Scientist: What is the target?

Colleague: It is subunit IIA of a PTS glucose transporter from Eubacteriales. The site combines hydrophobic residues with several acidic side chains.

Scientist: The target sequence is MFKSLKGMFGGKSEEVYTLVSPAKGKAVPLSEVNDPTFADGLLGKGAAVVPAEGKIHAPADGTVEMMFETKHAVSLKTEYGTEILVHVGLDTVNLKGKYYEAHVQAGDAVKAGDLLISFDIDQIKAEGYDVVTPVLVCNTDDYASVDAVTGNDVEPGDTIIKITK

The starting nanobody, numbered sequentially along its chain, is QVQLQESGGGLVQAGGSLRLSCAGSGRTSGIALMAWFRQAPGKEREFVSSIIWFSGAAVYRDSVKGRFTIARDNAANAVYLQMNSLKPEDTAVYYCAASLYFGRDPYWGQGTQVTVSS

Here is the predicted structure of the unmutated complex.
Amino acid sequence: MFKSLKGMFGGKSEEVYTLVSPAKGKAVPLSEVNDPTFADGLLGKGAAVVPAEGKIHAPADGTVEMMFETKHAVSLKTEYGTEILVHVGLDTVNLKGKYYEAHVQAGDAVKAGDLLISFDIDQIKAEGYDVVTPVLVCNTDDYASVDAVTGNDVEPGDTIIKITK
Amino acid sequence: QVQLQESGGGLVQAGGSLRLSCAGSGRTSGIALMAWFRQAPGKEREFVSSIIWFSGAAVYRDSVKGRFTIARDNAANAVYLQMNSLKPEDTAVYYCAASLYFGRDPYWGQGTQVTVSS
């Protein structure tokens, strides 16, 4: 077993937490999201994914804190205290749950990659909604930095956010 | 369907403190985000602070970090803004906003005037 690298650097290493993509698609900066609630940082920093498939997977291990009754958004809290919100599409609350199915409920423990929400991506787009999916670190101010990893195609499990404590 | 009533504004000397309150009524079950905005005469309304309703996680405009604190009382359907170390540039009408399900079109209160004299 190798010694911790923290010991090698005299305790100077910073803890880095990662959030992985909740969806297959393209990771884009939050600044490109056409909704000021997300783009202007009212919910913290993060990234967004333009989904290619209608499945949302847990971006980290944690506990489901909230599944909205309209099923277009879910929040998780990690064991280390990060609060994550995944918001599926813009203005999609107006669908009132149509085309969304929840696979988890508040209080459920999840592992990264677990299915949280299914949605009918084609029908949602057909009704004129943007399906871009923000992933927010809601307690951003607790951390030294929250950095998006964007510009690439991603699969569930690929890193899209790095959090430095 | 959600009504918001602000209170706690007034006149205060620079360096002083005020505590704003915003009480929500009506169909409040969908509230996901509550926020404070402010608008000085001749300026655009600007974000001050927000709090996520179910968790208490908060975000602040940089110019108010360390001076202002947002808090919630879920049982009272209320949000508060504690404003310390007030400066003349904090003078504005302060508006409470509530977003249902993180929708972009929040409900707004009528505003409460805060005036900070030098």

How do they meet?

Colleague: All structures and binding effects here are computed, not measured. The binder's CDR1 and framework cover the target's Leu42 and Leu43. CDR2 runs from those leucines to Met66 and Glu83, while CDR3 reaches Phe68, His87 and Asp91. This design is our initial baseline.

Scientist: What happens with serine 50 to glycine and arginine 104 to lysine in the binder?

Colleague: The predicted effect is strongly negative, with no reliable binding arrangement. In the baseline, Ser50 in CDR2 hydrogen-bonds to the target's Leu42 backbone, while Arg104 in CDR3 bonds to the Asn34 backbone and forms a salt bridge with Asp91. Glycine lacks the hydroxyl and lysine offers fewer hydrogen-bond donors, so either could be responsible.

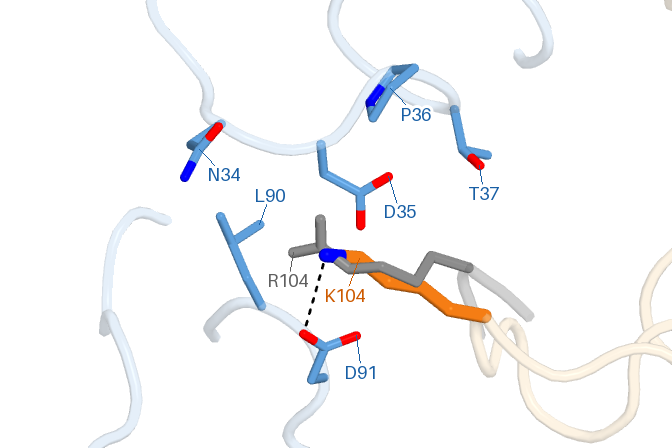
Arginine 104 to lysine near the target's Asn34, Asp35 and Asp91, with the old side chain gray, the new one orange and target residues blue. Here and below, any dashes link polar atoms that lie close in one sampled model; the text counts only contacts that most of the models share.

Scientist: And alanine 32 to leucine with tyrosine 101 to glycine?

Colleague: The pair is predicted to be neutral, so the baseline stays. Leu32 in CDR1 rests against the target's Phe68 and Leu85, where alanine only grazed Phe68. Gly101 in CDR3 gives up tyrosine's contacts with Phe68 and Val93. The binder shifts, gaining contact with the target's Phe38 while its Phe102 leaves Phe68 and Leu85. Gains and losses may cancel.

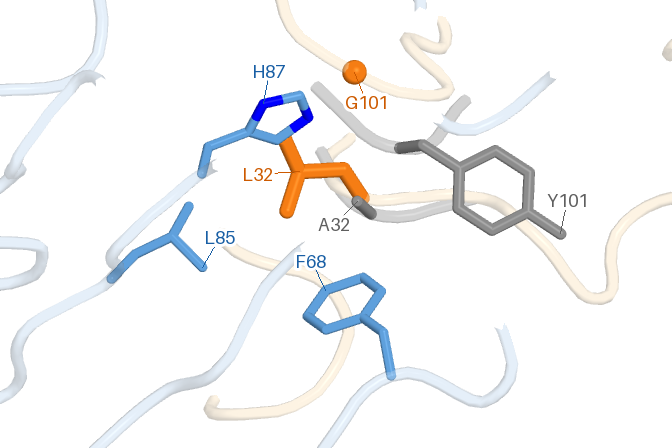
Tyrosine 101 to glycine and alanine 32 to leucine near the target's Phe68, Leu85 and His87, with the old binder superimposed on the new pose.

Scientist: What about leucine 33 to proline?

Colleague: The prediction is essentially unchanged, and Leu33 stays. Proline keeps this CDR1 position against the target's Leu43, and the binder's Val59 replaces Ile52 in touching that leucine. The compact ring apparently provides enough hydrophobic cover.

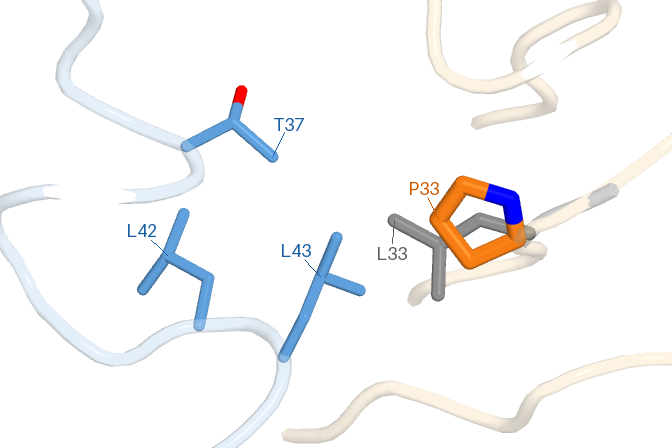
Leucine 33 to proline beside the target's Thr37, Leu42 and Leu43.

Scientist: How do phenylalanine 54 to leucine and valine 59 to isoleucine fare?

Colleague: They come out far behind in the prediction, without a dependable docked structure. Both lie in CDR2. Phe54 spans the target's Glu65, Met66, Phe68 and Ser75, whereas Val59 only skims the surface around Leu42. Losing the broad ring is a plausible cause, though crowding by isoleucine remains possible.

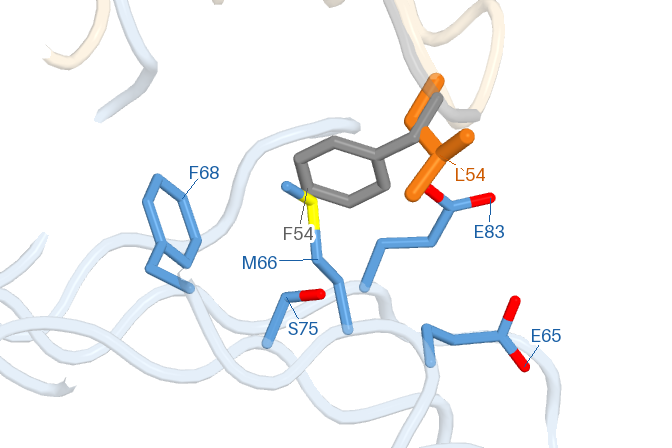
Phenylalanine 54 to leucine near the target's Glu65, Met66, Phe68 and Ser75.

Scientist: What about phenylalanine 54 to tyrosine with alanine 57 to serine?

Colleague: The modelled interface improves, making this the baseline. Tyrosine retains the ring's contacts. Ser57, also in CDR2, still touches the target's Cys138, trading alanine's Asn139 contact for a hydrogen bond to Glu83. A hydroxyl suits that carboxylate, but the two mutations cannot be credited separately.

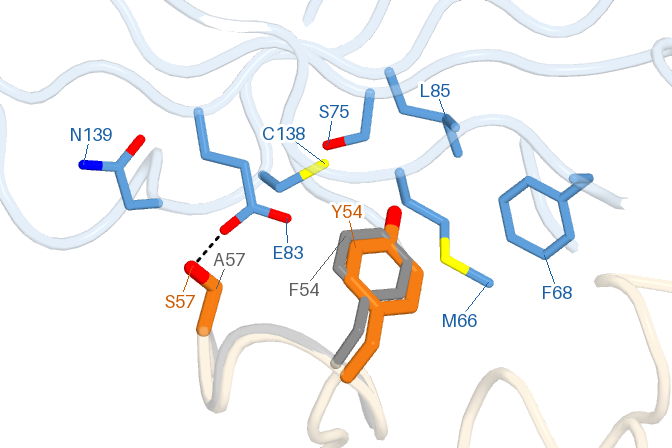
Phenylalanine 54 to tyrosine and alanine 57 to serine near the target's Met66, Phe68, Glu83 and Cys138.

Scientist: And leucine 33 to alanine?

Colleague: It is predicted to be severely deleterious, and no convincing complex emerges. In this baseline, Leu33 lies against the target's Leu42 and Leu43. A methyl group probably leaves too much space there, where proline's ring sufficed.

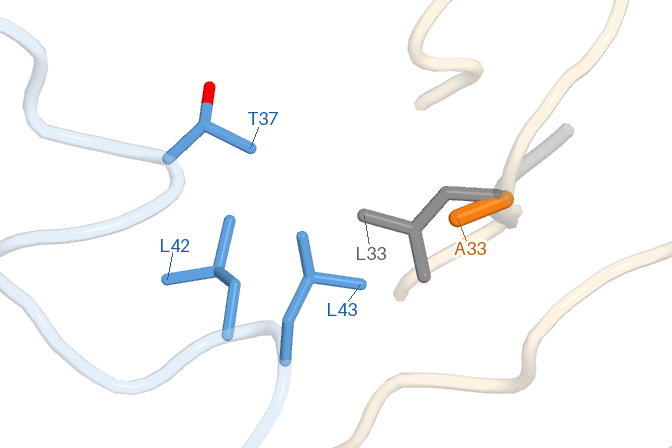
Leucine 33 to alanine near the target's Leu42 and Leu43, with the variant superimposed on the earlier pose.

Scientist: What does proline 106 to phenylalanine do?

Colleague: The predicted effect is positive, and the mutation joins the baseline. This CDR3 proline had no consistent target contact, whereas phenylalanine reaches Leu42. Extra burial of that leucine seems to outweigh the lost contact between the binder's Phe102 and the target's His87.

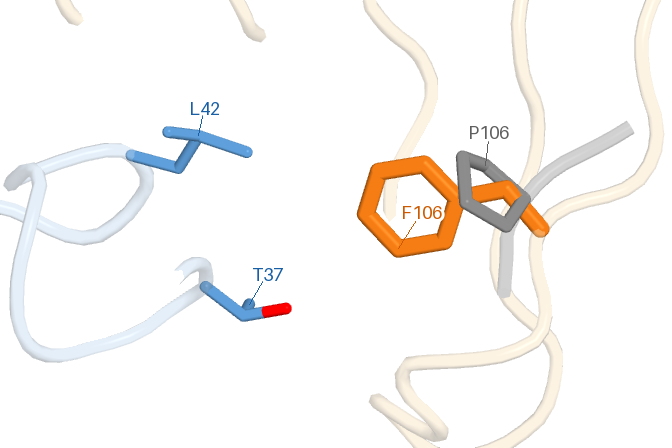
Proline 106 to phenylalanine beside the target's Thr37 and Leu42.

Scientist: How about isoleucine 52 to alanine with serine 57 to valine?

Colleague: The modelled interface deteriorates sharply, leaving the binder's placement uncertain. Ile52 in CDR2 bridges the target's Leu43 and Cys138, which alanine is probably too short to do. Valine cannot make serine's bond to Glu83, but the starting alanine lacked it too, so I suspect position 52 more.

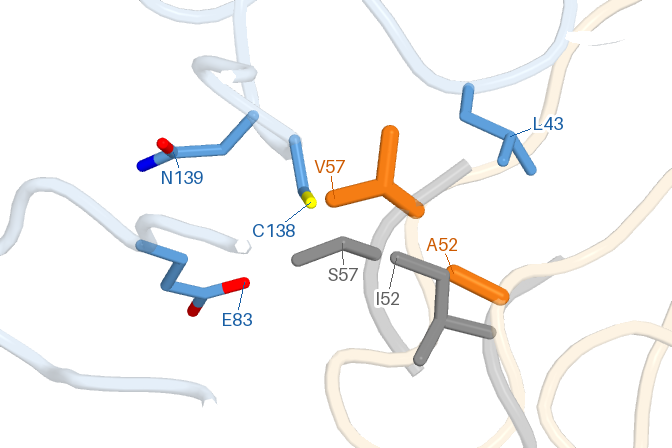
Serine 57 to valine and isoleucine 52 to alanine near the target's Leu43, Glu83 and Cys138.

Scientist: And serine 50 to alanine with arginine 104 to glutamine?

Colleague: That design comes out behind in the prediction. Ala50 touches the target's Leu42 but loses the bond to its backbone. Gln104 hydrogen-bonds to Asp91, yet gives up the Asn34 bond and the salt bridges arginine now makes with both Asp35 and Asp91. A neutral amide may suit this acidic patch less well, although either mutation could explain the decline.

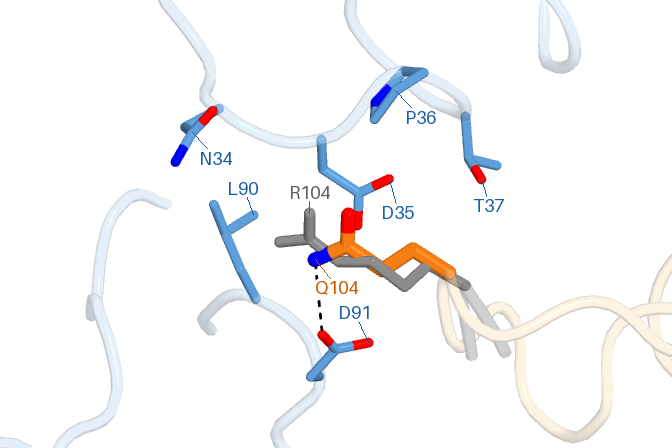
Arginine 104 to glutamine near the target's Asn34, Asp35 and Asp91.

Scientist: What about leucine 33 to isoleucine with serine 57 to glutamate?

Colleague: The predicted effect is markedly negative, with no trustworthy pose. Glutamate would put a negative charge beside the target's Glu83, where serine donates a hydrogen bond. Isoleucine, branching nearer the backbone, might also fit poorly against the target's Leu43. Neither explanation is isolated.

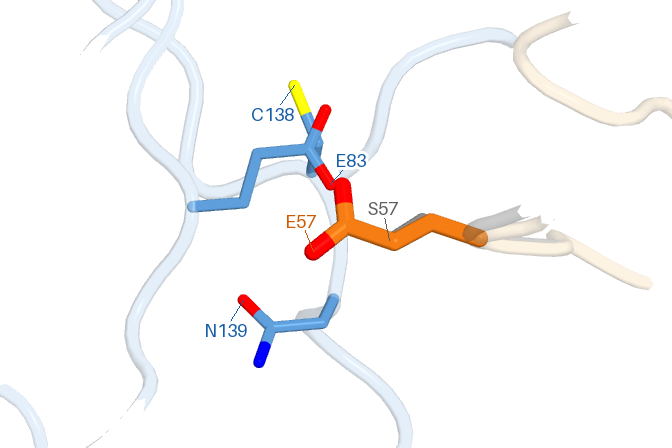
Serine 57 to glutamate near the target's Glu83, Cys138 and Asn139, with the variant superimposed on the earlier pose.

Scientist: And serine 57 to threonine?

Colleague: It is predicted to be neutral, so serine stays. Threonine preserves the bond to the target's Glu83 and the contacts with Cys138 and Asn139. Its extra methyl group seems to fit without adding anything.

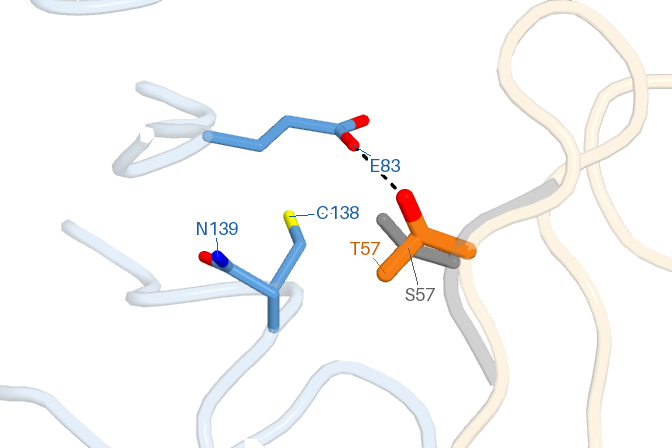
Serine 57 to threonine beside the target's Glu83, Cys138 and Asn139.

Scientist: What happens with tyrosine 101 to glycine and glycine 103 to serine?

Colleague: They are predicted to be beneficial and enter the baseline together. Tyrosine's contacts with the target's Phe68, Glu69 and Val93 disappear, but the Gly101 backbone keeps the hydrogen bond to His72 and adds one to His87. The binder's Phe102 regains His87, and Arg104 adds a backbone bond to Asp91. Ser103 only brushes the target, so CDR3 may simply seat better. Gly101 brought no gain alongside Leu32, suggesting that context matters.

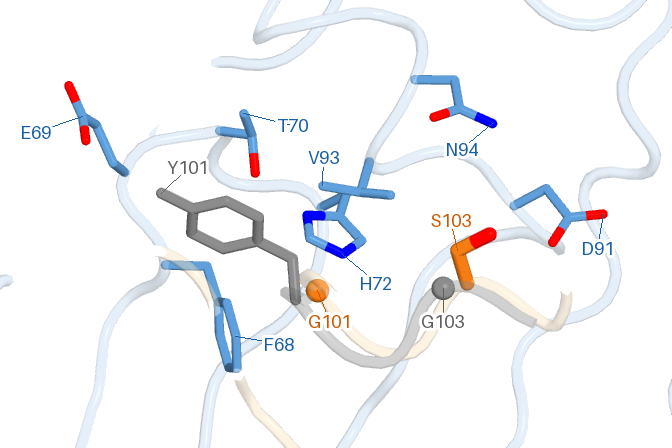
Tyrosine 101 to glycine and glycine 103 to serine near the target's Phe68, His72, Asp91 and Val93.

Scientist: How does serine 57 to glutamine compare?

Colleague: It comes out level in the prediction, and serine is retained. Glutamine touches the target's Cys138 and Asn139 but loses the Glu83 bond, suggesting that this bond is dispensable. The binder's Asp105 also ends up near the like-charged Asp91 of the target, without an evident net cost.

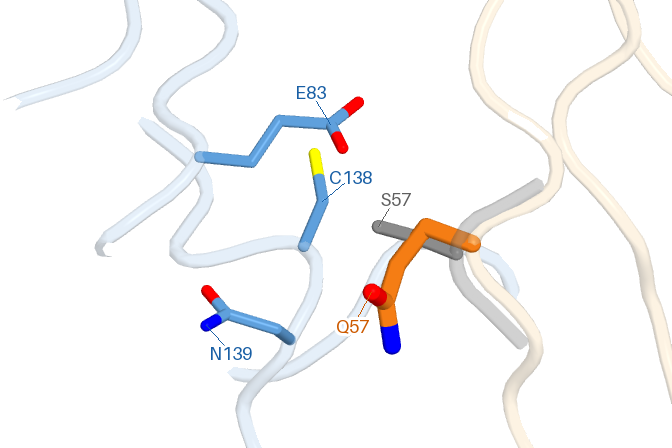
Serine 57 to glutamine beside the target's Glu83, Cys138 and Asn139.

Scientist: And leucine 100 to aspartate with arginine 104 to phenylalanine?

Colleague: The modelled interface deteriorates. Position 100 in CDR3 hardly reaches the target's Val93 either way. Phe104 leans on the target's Pro36 and Thr37 and keeps its backbone bond to Asp91, but loses the salt bridges and the Asn34 bond. Those losses are the likelier cause, though added negative charge may contribute.

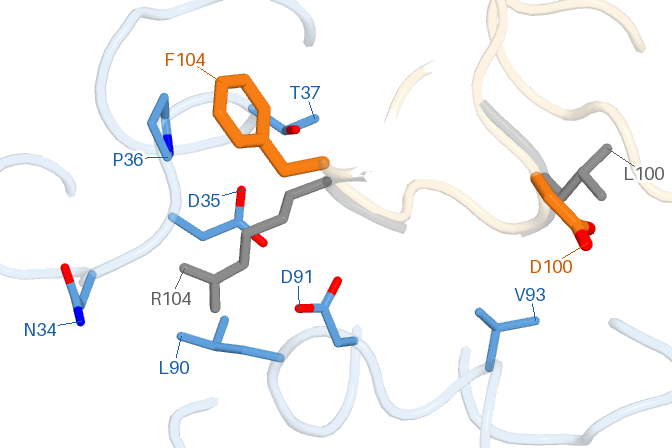
Arginine 104 to phenylalanine and leucine 100 to aspartate near the target's Asp35, Pro36, Asp91 and Val93.

Scientist: What about glycine 101 to tyrosine with serine 103 to lysine?

Colleague: The design falls far behind in the prediction. Tyr101 again meets the target's Phe68 and Val93, but the backbone bonds to His72 and His87 vanish. Lys103 goes beyond serine's light touch, contacting Val93 and bonding to Asn94. Earlier baselines accommodated tyrosine, so the bulky pair may unseat the loop, though the contacts do not fully explain so large a drop.

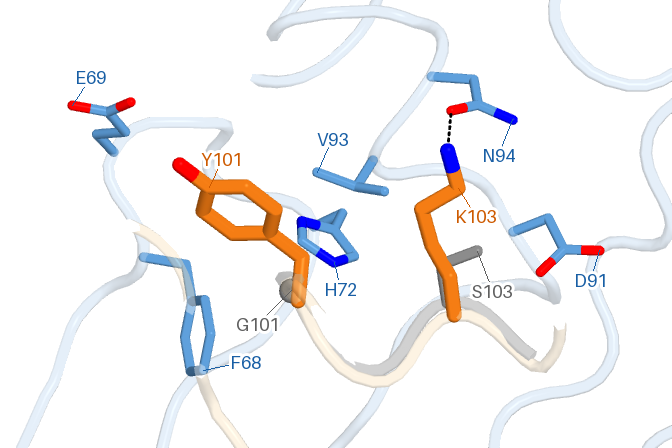
Glycine 101 to tyrosine and serine 103 to lysine near the target's Phe68, His72, Val93 and Asn94.

Scientist: Which design is best overall?

Colleague: The one carrying Tyr54, Ser57, Gly101, Ser103 and Phe106. It comes out far ahead of the start in the prediction, with a confidently modelled interface. Its sequence is QVQLQESGGGLVQAGGSLRLSCAGSGRTSGIALMAWFRQAPGKEREFVSSIIWYSGSAVYRDSVKGRFTIARDNAANAVYLQMNSLKPEDTAVYYCAASLGFSRDFYWGQGTQVTVSS

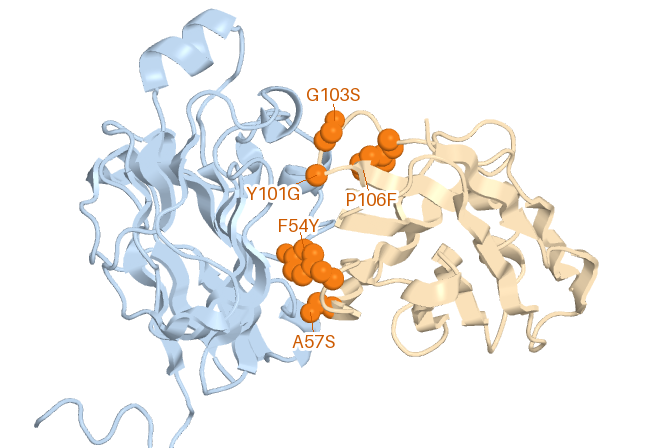
The whole final complex, with the target pale blue, the binder pale orange and side chains that differ from the start as orange spheres.

Scientist: So what does this target want from a binder?

Colleague: The predictions favor hydrophobic cover for the target's Leu42 and Leu43, supplied by the binder's Leu33, Phe37, Phe47, Ile52 and Phe106. The best design also places aromatic rings at 54 and 102 around the target's Phe68, Ser50 against the Leu42 backbone, and Arg104 at Asp35 and Asp91. Gly101 paired with Ser103 is favored, with backbone bonds from 101 to the target's histidines. Position 57 accepts serine, threonine or glutamine.

The predictions argue against alanine at 33. More tentatively, because these mutations came in pairs, they disfavor shrinking 52 or 54, replacing Ser50 or Arg104, placing an acid beside the target's Glu83, and putting bulky side chains at both 101 and 103.